# Reshaping a nanobody against an HTH-type transcriptional regulator

The surface this nanobody covers is mostly helical, a patch of leucine, valine and phenylalanine side chains bordered by charged and polar ones. It belongs to an HTH-type (helix-turn-helix) transcriptional regulator from Bacillaceae.

The target: MAIDSKRLKQLRKEQKLTQEQLGRLINVTKVSISGYENGNRTPDTDTINRIADVFGVTTDYLFGRTDRRKPAFLYEPDLTENEEQLLREHLQTLRKNK

The starting nanobody: DVQLVESGGGLVQPGGSLRLSCAASGFTIGSYTTGWFRQAPGKEREFIGAIWRGDDSTFYAISEKGRFTISRDNSKNTLYLQMNSLRPEDTAVYYCAKIIIIAAVYRGGYAYWGQGTLVTVSS

A model of the two together, with the target as the first chain:
Amino acid sequence: MAIDSKRLKQLRKEQKLTQEQLGRLINVTKVSISGYENGNRTPDTDTINRIADVFGVTTDYLFGRTDRRKPAFLYEPDLTENEEQLLREHLQTLRKNK
Amino acid sequence: DVQLVESGGGLVQPGGSLRLSCAASGFTIGSYTTGWFRQAPGKEREFIGAIWRGDDSTFYAISEKGRFTISRDNSKNTLYLQMNSLRPEDTAVYYCAKIIIIAAVYRGGYAYWGQGTLVTVSS
Repeated sequence: MAIDSKRLKQLRKEQKLTQEQLGRLINVTKVSISGYENGNRTPDTDTINRIADVFGVTTDYLFGRTDRRKPAFLYEPDLTENEEQLLREHLQTLRKNK
Repeated sequence: DVQLVESGGGLVQPGGSLRLSCAASGFTIGSYTTGWFRQAPGKEREFIGAIWRGDDSTFYAISEKGRFTISRDNSKNTLYLQMNSLRPEDTAVYYCAKIIIIAAVYRGGYAYWGQGTLVTVSS
């Protein structure tokens, strides 16, 4: 099953990442990111999971199986008040970029 | 409560090496992506690199050129930064971080920070 390449590009741009910066986070090349975003290359399962973790989204969202963006970090136990505040600010940023 | 305590900073000559430690408490260090940032005087905090939760895979900022190595010892709940071939521009306060939003690291990161340890590289 292929990821939704337009969703990947949207997520990267929302976070103001270059293709090279995103590649560095998941240990792939800028060319690979470009291929993923243009539909010319399919990431493997491990890479898909890393992309989901980088952006705090589910793999279902990346595959286009849902429009719901429920960040995985909302399920983390042990969040401090400071961590919750940071996550709420991030969520608001995601909502502004719809 | 989450605490991160950096140590190992100090004065070092150019070309030297230094190993920083980060003792974590209040969370299991292997369960979260953790890493290092630095802030030079008058500059914004800069991402150095991190180690993925759940495995030993690491990733580094674009500006890093293989001089820095991040490792983790889960039995000691401790994160390490090995710095080699140090240069005066590496002078900064170095921060250990529990990284909350990985996508944000290049913008200073959304992370829980330690107090920092000063590294001065000067002849």

Residues are numbered sequentially along each chain, not by an antibody scheme. At the start, the nanobody's CDR3 loop covers target Leu25, Val54 and Phe55 and reaches the helix carrying Glu83 and His90. Its CDR2 loop forms salt bridges with target Arg50, Asp53 and Glu76.

All structures and binding changes here come from computer prediction rather than from experiments. Each round makes one replacement in the running best and compares the two.

## Round 1: Tyr106Val

What happens when valine replaces this CDR3 tyrosine? Predicted affinity decreases sharply. The binder's Tyr106 lies against target Leu17, Gln21 and Leu25, whereas the variant cannot be placed reliably on the target. Valine is hydrophobic, but probably too short to cover the same surface.

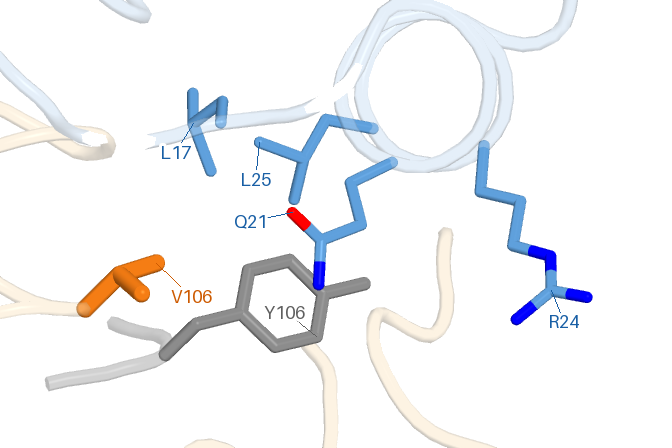
Tyr106Val, with the old side chain in gray, the new one in orange, and target Leu17, Gln21, Arg24 and Leu25 in blue. Dashes in these pictures mark polar contacts in a single prediction; the text follows the consensus of the predictions, so the two can differ.

## Round 2: Ile102Phe

How does phenylalanine fare at CDR3 position 102? It scores far below the running best. Isoleucine nestles among target Leu25, Asp53 and Val54, and with phenylalanine no trustworthy complex emerges. A plausible reason is that the rigid ring needs more room than this site offers.

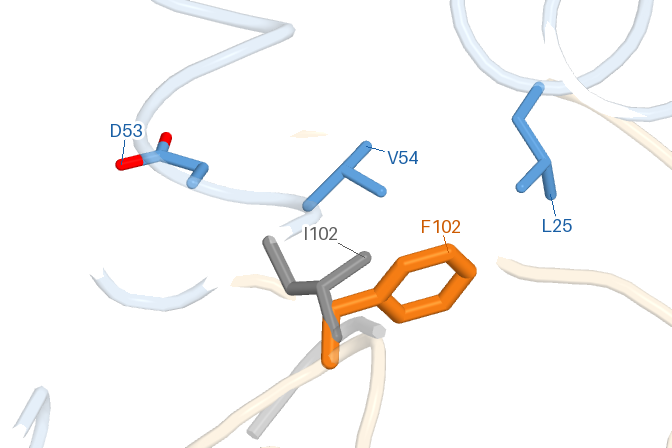
Ile102Phe beside target Leu25, Asp53 and Val54.

## Round 3: Ala103Ile

And isoleucine in place of the neighboring alanine? The variant is a much poorer predicted binder. The binder's Ala103 touches target Gln15, Val54 and Phe55, and its backbone hydrogen bonds to that of Val54. The variant's placement is uncertain, but a branched side chain may hold the two backbones apart.

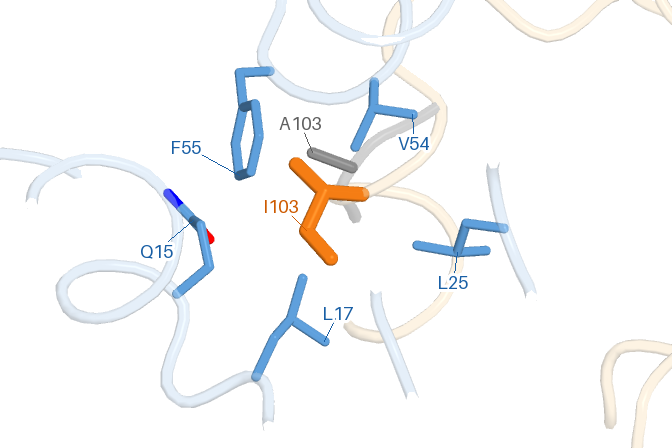
Ala103Ile with target Gln15, Leu17, Leu25, Val54 and Phe55.

## Round 4: Tyr32Trp

What does a larger aromatic ring do in CDR1? Predicted affinity stays about the same. Tyrosine only grazes target Asp78, while tryptophan rests on Glu76 and Leu79 in the same stretch of the target. These contacts apparently add little, and the starting design remains the running best.

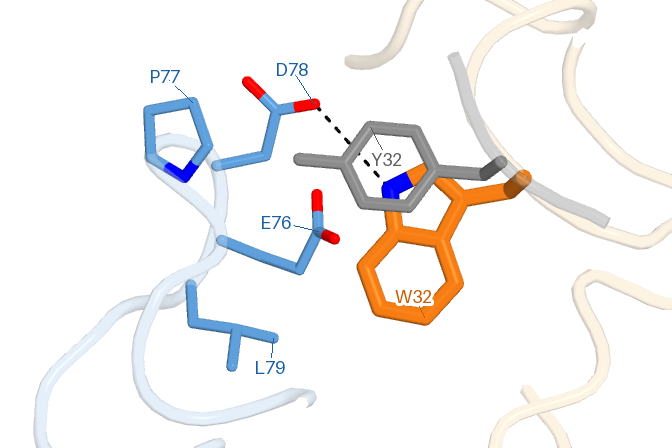
Tyr32Trp near target Glu76, Pro77, Asp78 and Leu79.

## Round 5: Tyr106Gln

How does glutamine compare with tyrosine at CDR3 position 106? It is predicted to be very harmful. The ring's contacts with target Leu17, Gln21 and Leu25 give way to a complex too uncertain to interpret. A flexible, polar amide is probably a poor partner for the leucines.

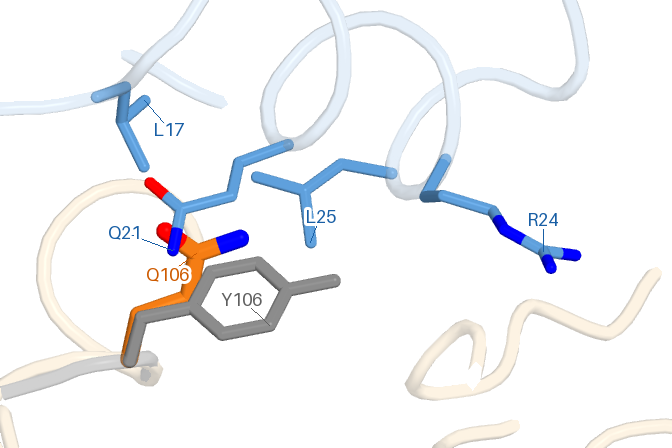
Tyr106Gln, with the variant laid onto the earlier design's pose beside target Leu17, Gln21, Arg24 and Leu25.

## Round 6: Ile101Trp

What comes of tryptophan at CDR3 position 101? The design scores far below the running best. Isoleucine leans on target Leu87 and His90, while the tryptophan variant finds no dependable binding arrangement. The indole may be too bulky to fit between the loop and the target.

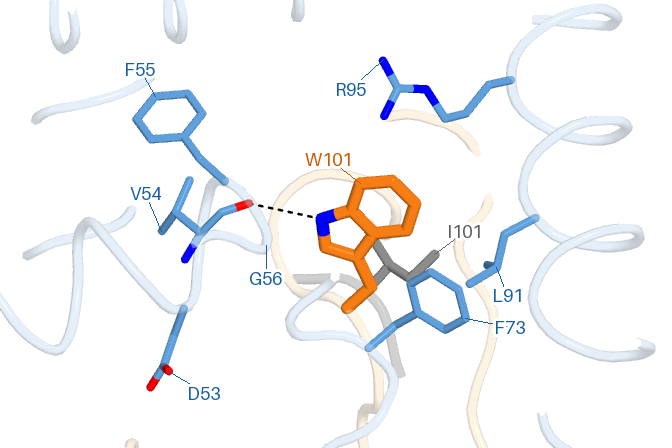
Ile101Trp among target residues including Val54, Phe55, Phe73 and Leu91.

## Round 7: Ile102Val

Does valine at CDR3 position 102 change the picture? It is predicted to be harmless, but brings no gain and is not kept. One carbon shorter than isoleucine, it still meets target Leu25 and Val54 and loses Asp53. Together with the phenylalanine result, this suggests that a compact fit against the hydrophobic pair matters most.

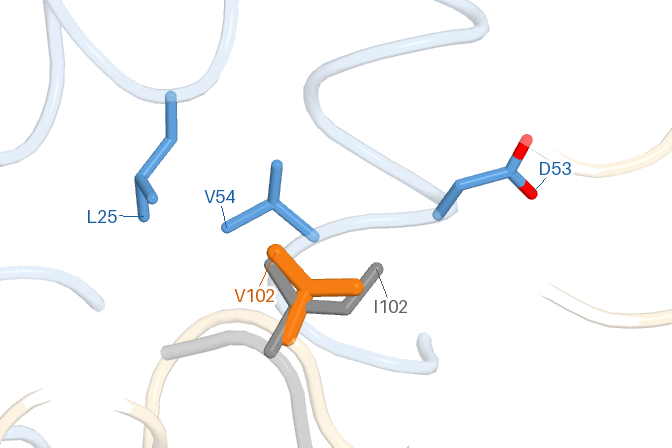
Ile102Val with target Leu25, Asp53 and Val54.

## Round 8: Ser57Thr

What follows when this CDR2 serine becomes threonine? Predicted affinity increases, and the variant becomes the running best. Serine hydrogen bonds to target Arg50, whereas threonine packs against it. Arginine offers a hydrocarbon stem as well as a charged tip, which may suit the added methyl group.

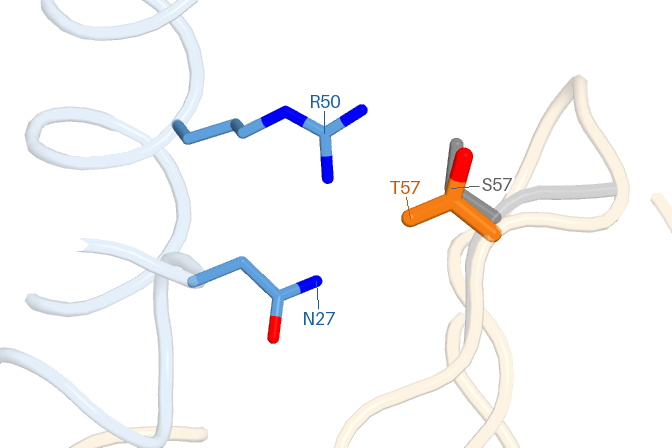
Ser57Thr next to target Asn27 and Arg50.

## Round 9: Ala103Asn

How does asparagine do at CDR3 position 103? It makes a far poorer predicted binder. Alanine's close approach to target Gln15, Val54 and Phe55 has no reliable counterpart in the variant. Since polar asparagine and nonpolar isoleucine both fare badly, size is the likelier problem.

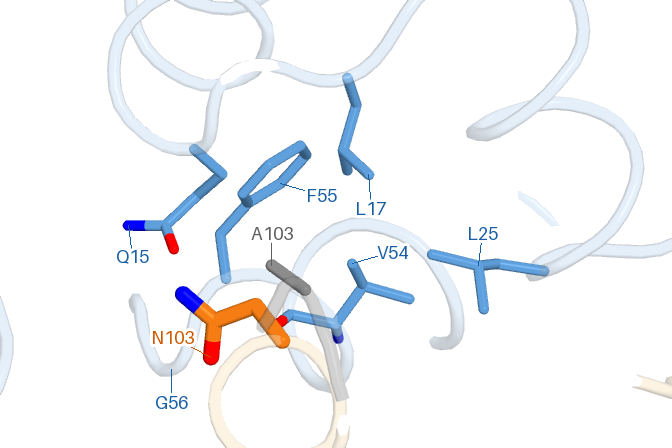
Ala103Asn amid target residues including Gln15, Val54, Phe55 and Gly56.

## Round 10: Ala104Pro

What about proline one step further along CDR3? Predicted affinity decreases steeply. The binder's Ala104 merely brushes target Gln15, so lost contact hardly explains why the variant lacks a convincing placement. Proline restricts the backbone and removes its amide hydrogen, which could distort the loop.

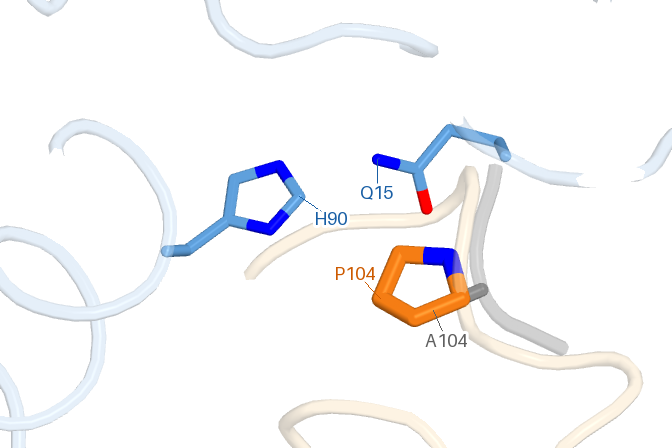
Ala104Pro with target Gln15 and His90.

## Round 11: Tyr106Ser

Where does serine at CDR3 position 106 leave the design? It scores far below the running best. Serine retains a hydroxyl but lacks the ring that covers target Leu17, Gln21 and Leu25, and its own contacts cannot be established. As with valine and glutamine, the missing aromatic surface is the likely cause.

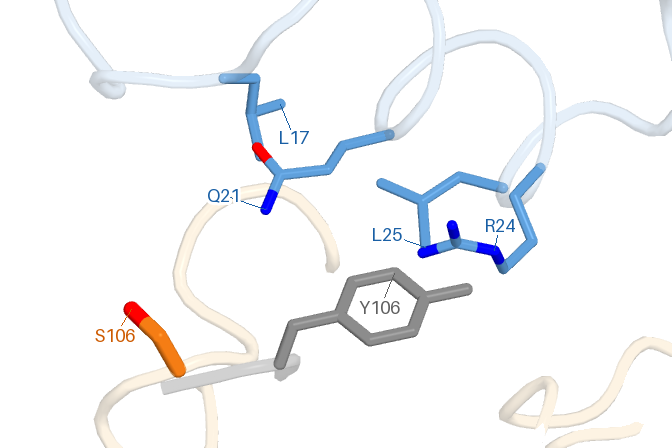
Tyr106Ser beside target Leu17, Gln21, Arg24 and Leu25.

## Round 12: Trp52Arg

What is the effect of trading this CDR2 tryptophan for arginine? The replacement is predicted to be helpful, and it joins Ser57Thr in the running best. Tryptophan lies on target Arg50, Asp53 and Val54. Arginine keeps only the Arg50 contact, but adds a hydrogen bond to the backbone of target Leu25.

That bond may outweigh the cost of bringing two positive charges together. Elsewhere, binder Arg107 picks up contact with target Lys16, and binder Thr57 loses its packing against target Arg50.

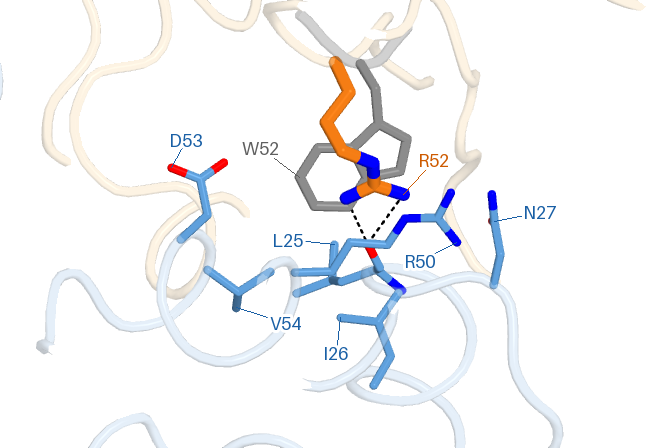
Trp52Arg with target Leu25, Ile26, Asn27, Arg50, Asp53 and Val54.

## Round 13: Tyr106Gln

Does glutamine at position 106 behave differently now that CDR2 has changed? No, it is again a much poorer predicted binder. Tyrosine still covers target Leu17, Gln21 and Leu25, and without it the prediction settles on no clear complex. The CDR2 gains do not appear to compensate for the ring.

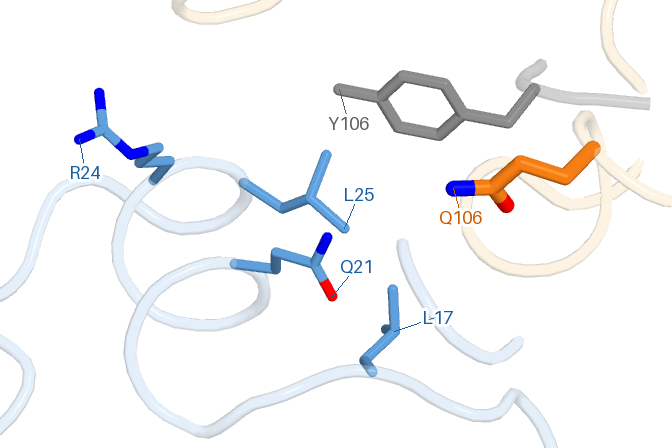
Tyr106Gln near target Leu17, Gln21, Arg24 and Leu25.

## Round 14: Gly109Glu

What does glutamate do in place of this CDR3 glycine? It scores above the running best and is carried forward. Neither residue holds a consistent contact with the target, so direct interactions do not explain the gain. The nanobody shifts, however, and its Tyr112 now meets target Pro77. Replacing a flexible glycine may alter the loop's preferred shape.

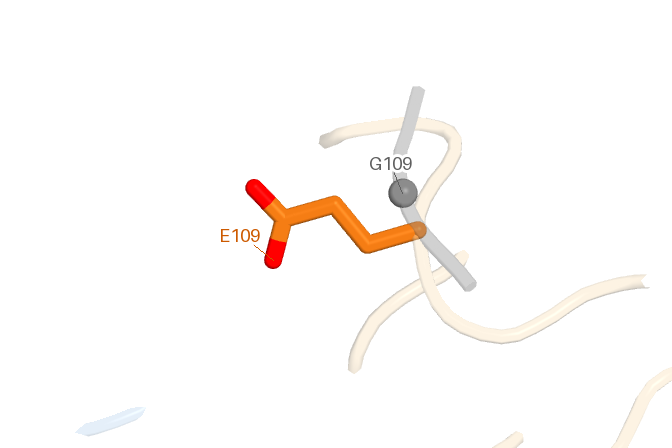
Gly109Glu, with no target residue close enough to be drawn.

## Round 15: Arg107Tyr

How does the design respond to tyrosine at CDR3 position 107? Predicted affinity decreases greatly, so arginine stays. Both residues touch target Gln15 and hydrogen bond to its backbone. Tyrosine also contacts target Lys16, but lacks arginine's hydrogen bond to the Gln15 side chain.

The nanobody moves as well. Its Tyr110 gains target His90, while its Ile62, Ile101 and Tyr112 lose target Gln21, Tyr75 and Pro77, respectively. The missing bond and this rearrangement may both contribute.

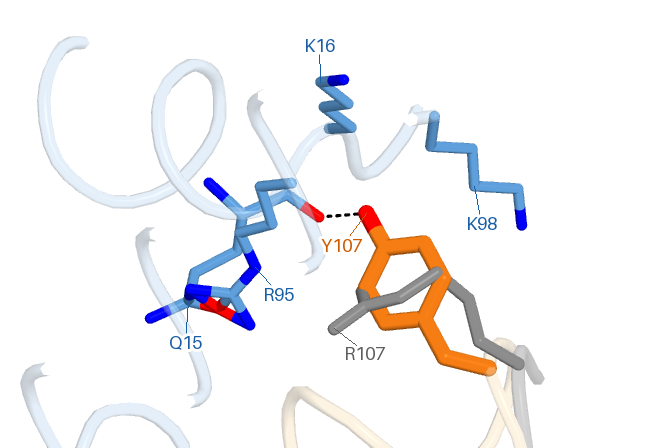
Arg107Tyr, with the old binder laid onto the new pose near target Gln15, Lys16, Arg95 and Lys98.

## Round 16: Ile101Leu

What changes when CDR3 position 101 takes leucine? The variant is a better predicted binder and becomes the running best. Going into this round, isoleucine rests on target Tyr75, whereas leucine reaches target Phe55 and His90. It has the same size but branches further from the backbone, which may improve the fit without tryptophan's bulk.

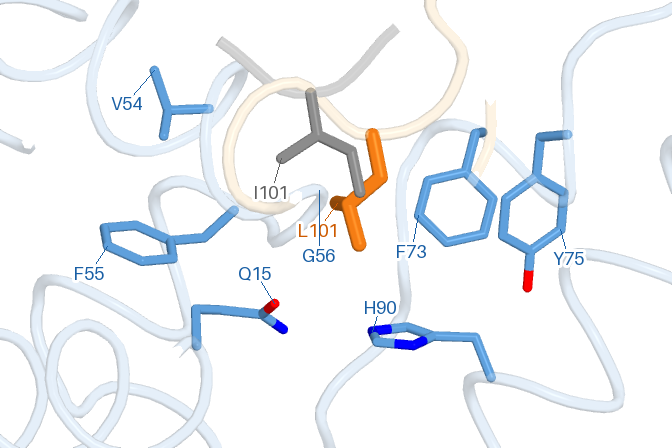
Ile101Leu among target residues including Phe55, Phe73, Tyr75 and His90.

## Trp52Arg + Ser57Thr + Ile101Leu + Gly109Glu

The best design overall carries these four replacements. It scores far above the starting nanobody, and its interface is predicted with confidence.

Its sequence: DVQLVESGGGLVQPGGSLRLSCAASGFTIGSYTTGWFRQAPGKEREFIGAIRRGDDTTFYAISEKGRFTISRDNSKNTLYLQMNSLRPEDTAVYYCAKIILIAAVYRGEYAYWGQGTLVTVSS

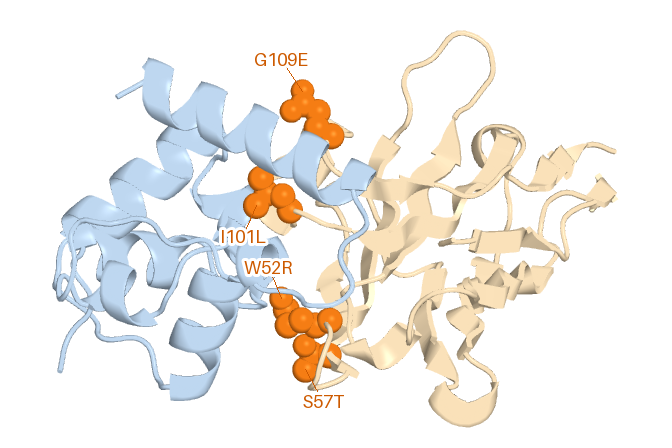
The whole final complex, with the target in pale blue, the binder in pale orange and the side chains of Trp52Arg + Ser57Thr + Ile101Leu + Gly109Glu as orange spheres.

## What this target wants from a binder

The predictions favor a closely fitted, hydrophobic CDR3. That means leucine at binder position 101 against target Phe55 and His90, and isoleucine or valine at 102 against target Leu25 and Val54. Alanine suits position 103, where the backbone pairs with target Val54, and tyrosine suits 106, over target Gln21 and Leu25.

Around this core, they favor arginine at binder positions 52 and 107, hydrogen bonding to the backbone of target Leu25 and to target Gln15, respectively. The binder's Thr57 and Glu109 are each predicted to help when introduced, though neither has a steady contact in the final complex. Salt bridges persist from binder Arg53 to target Asp53 and Glu76, from binder Asp55 to target Arg50, and from binder Lys98 to target Glu83, but no round tests them.

The predictions argue against large rings at binder positions 101 and 102, bigger side chains at 103, proline at 104, loss of the ring at 106 and tyrosine at 107. Within the CDR3 core, they favor adjusting a side chain's shape over adding bulk.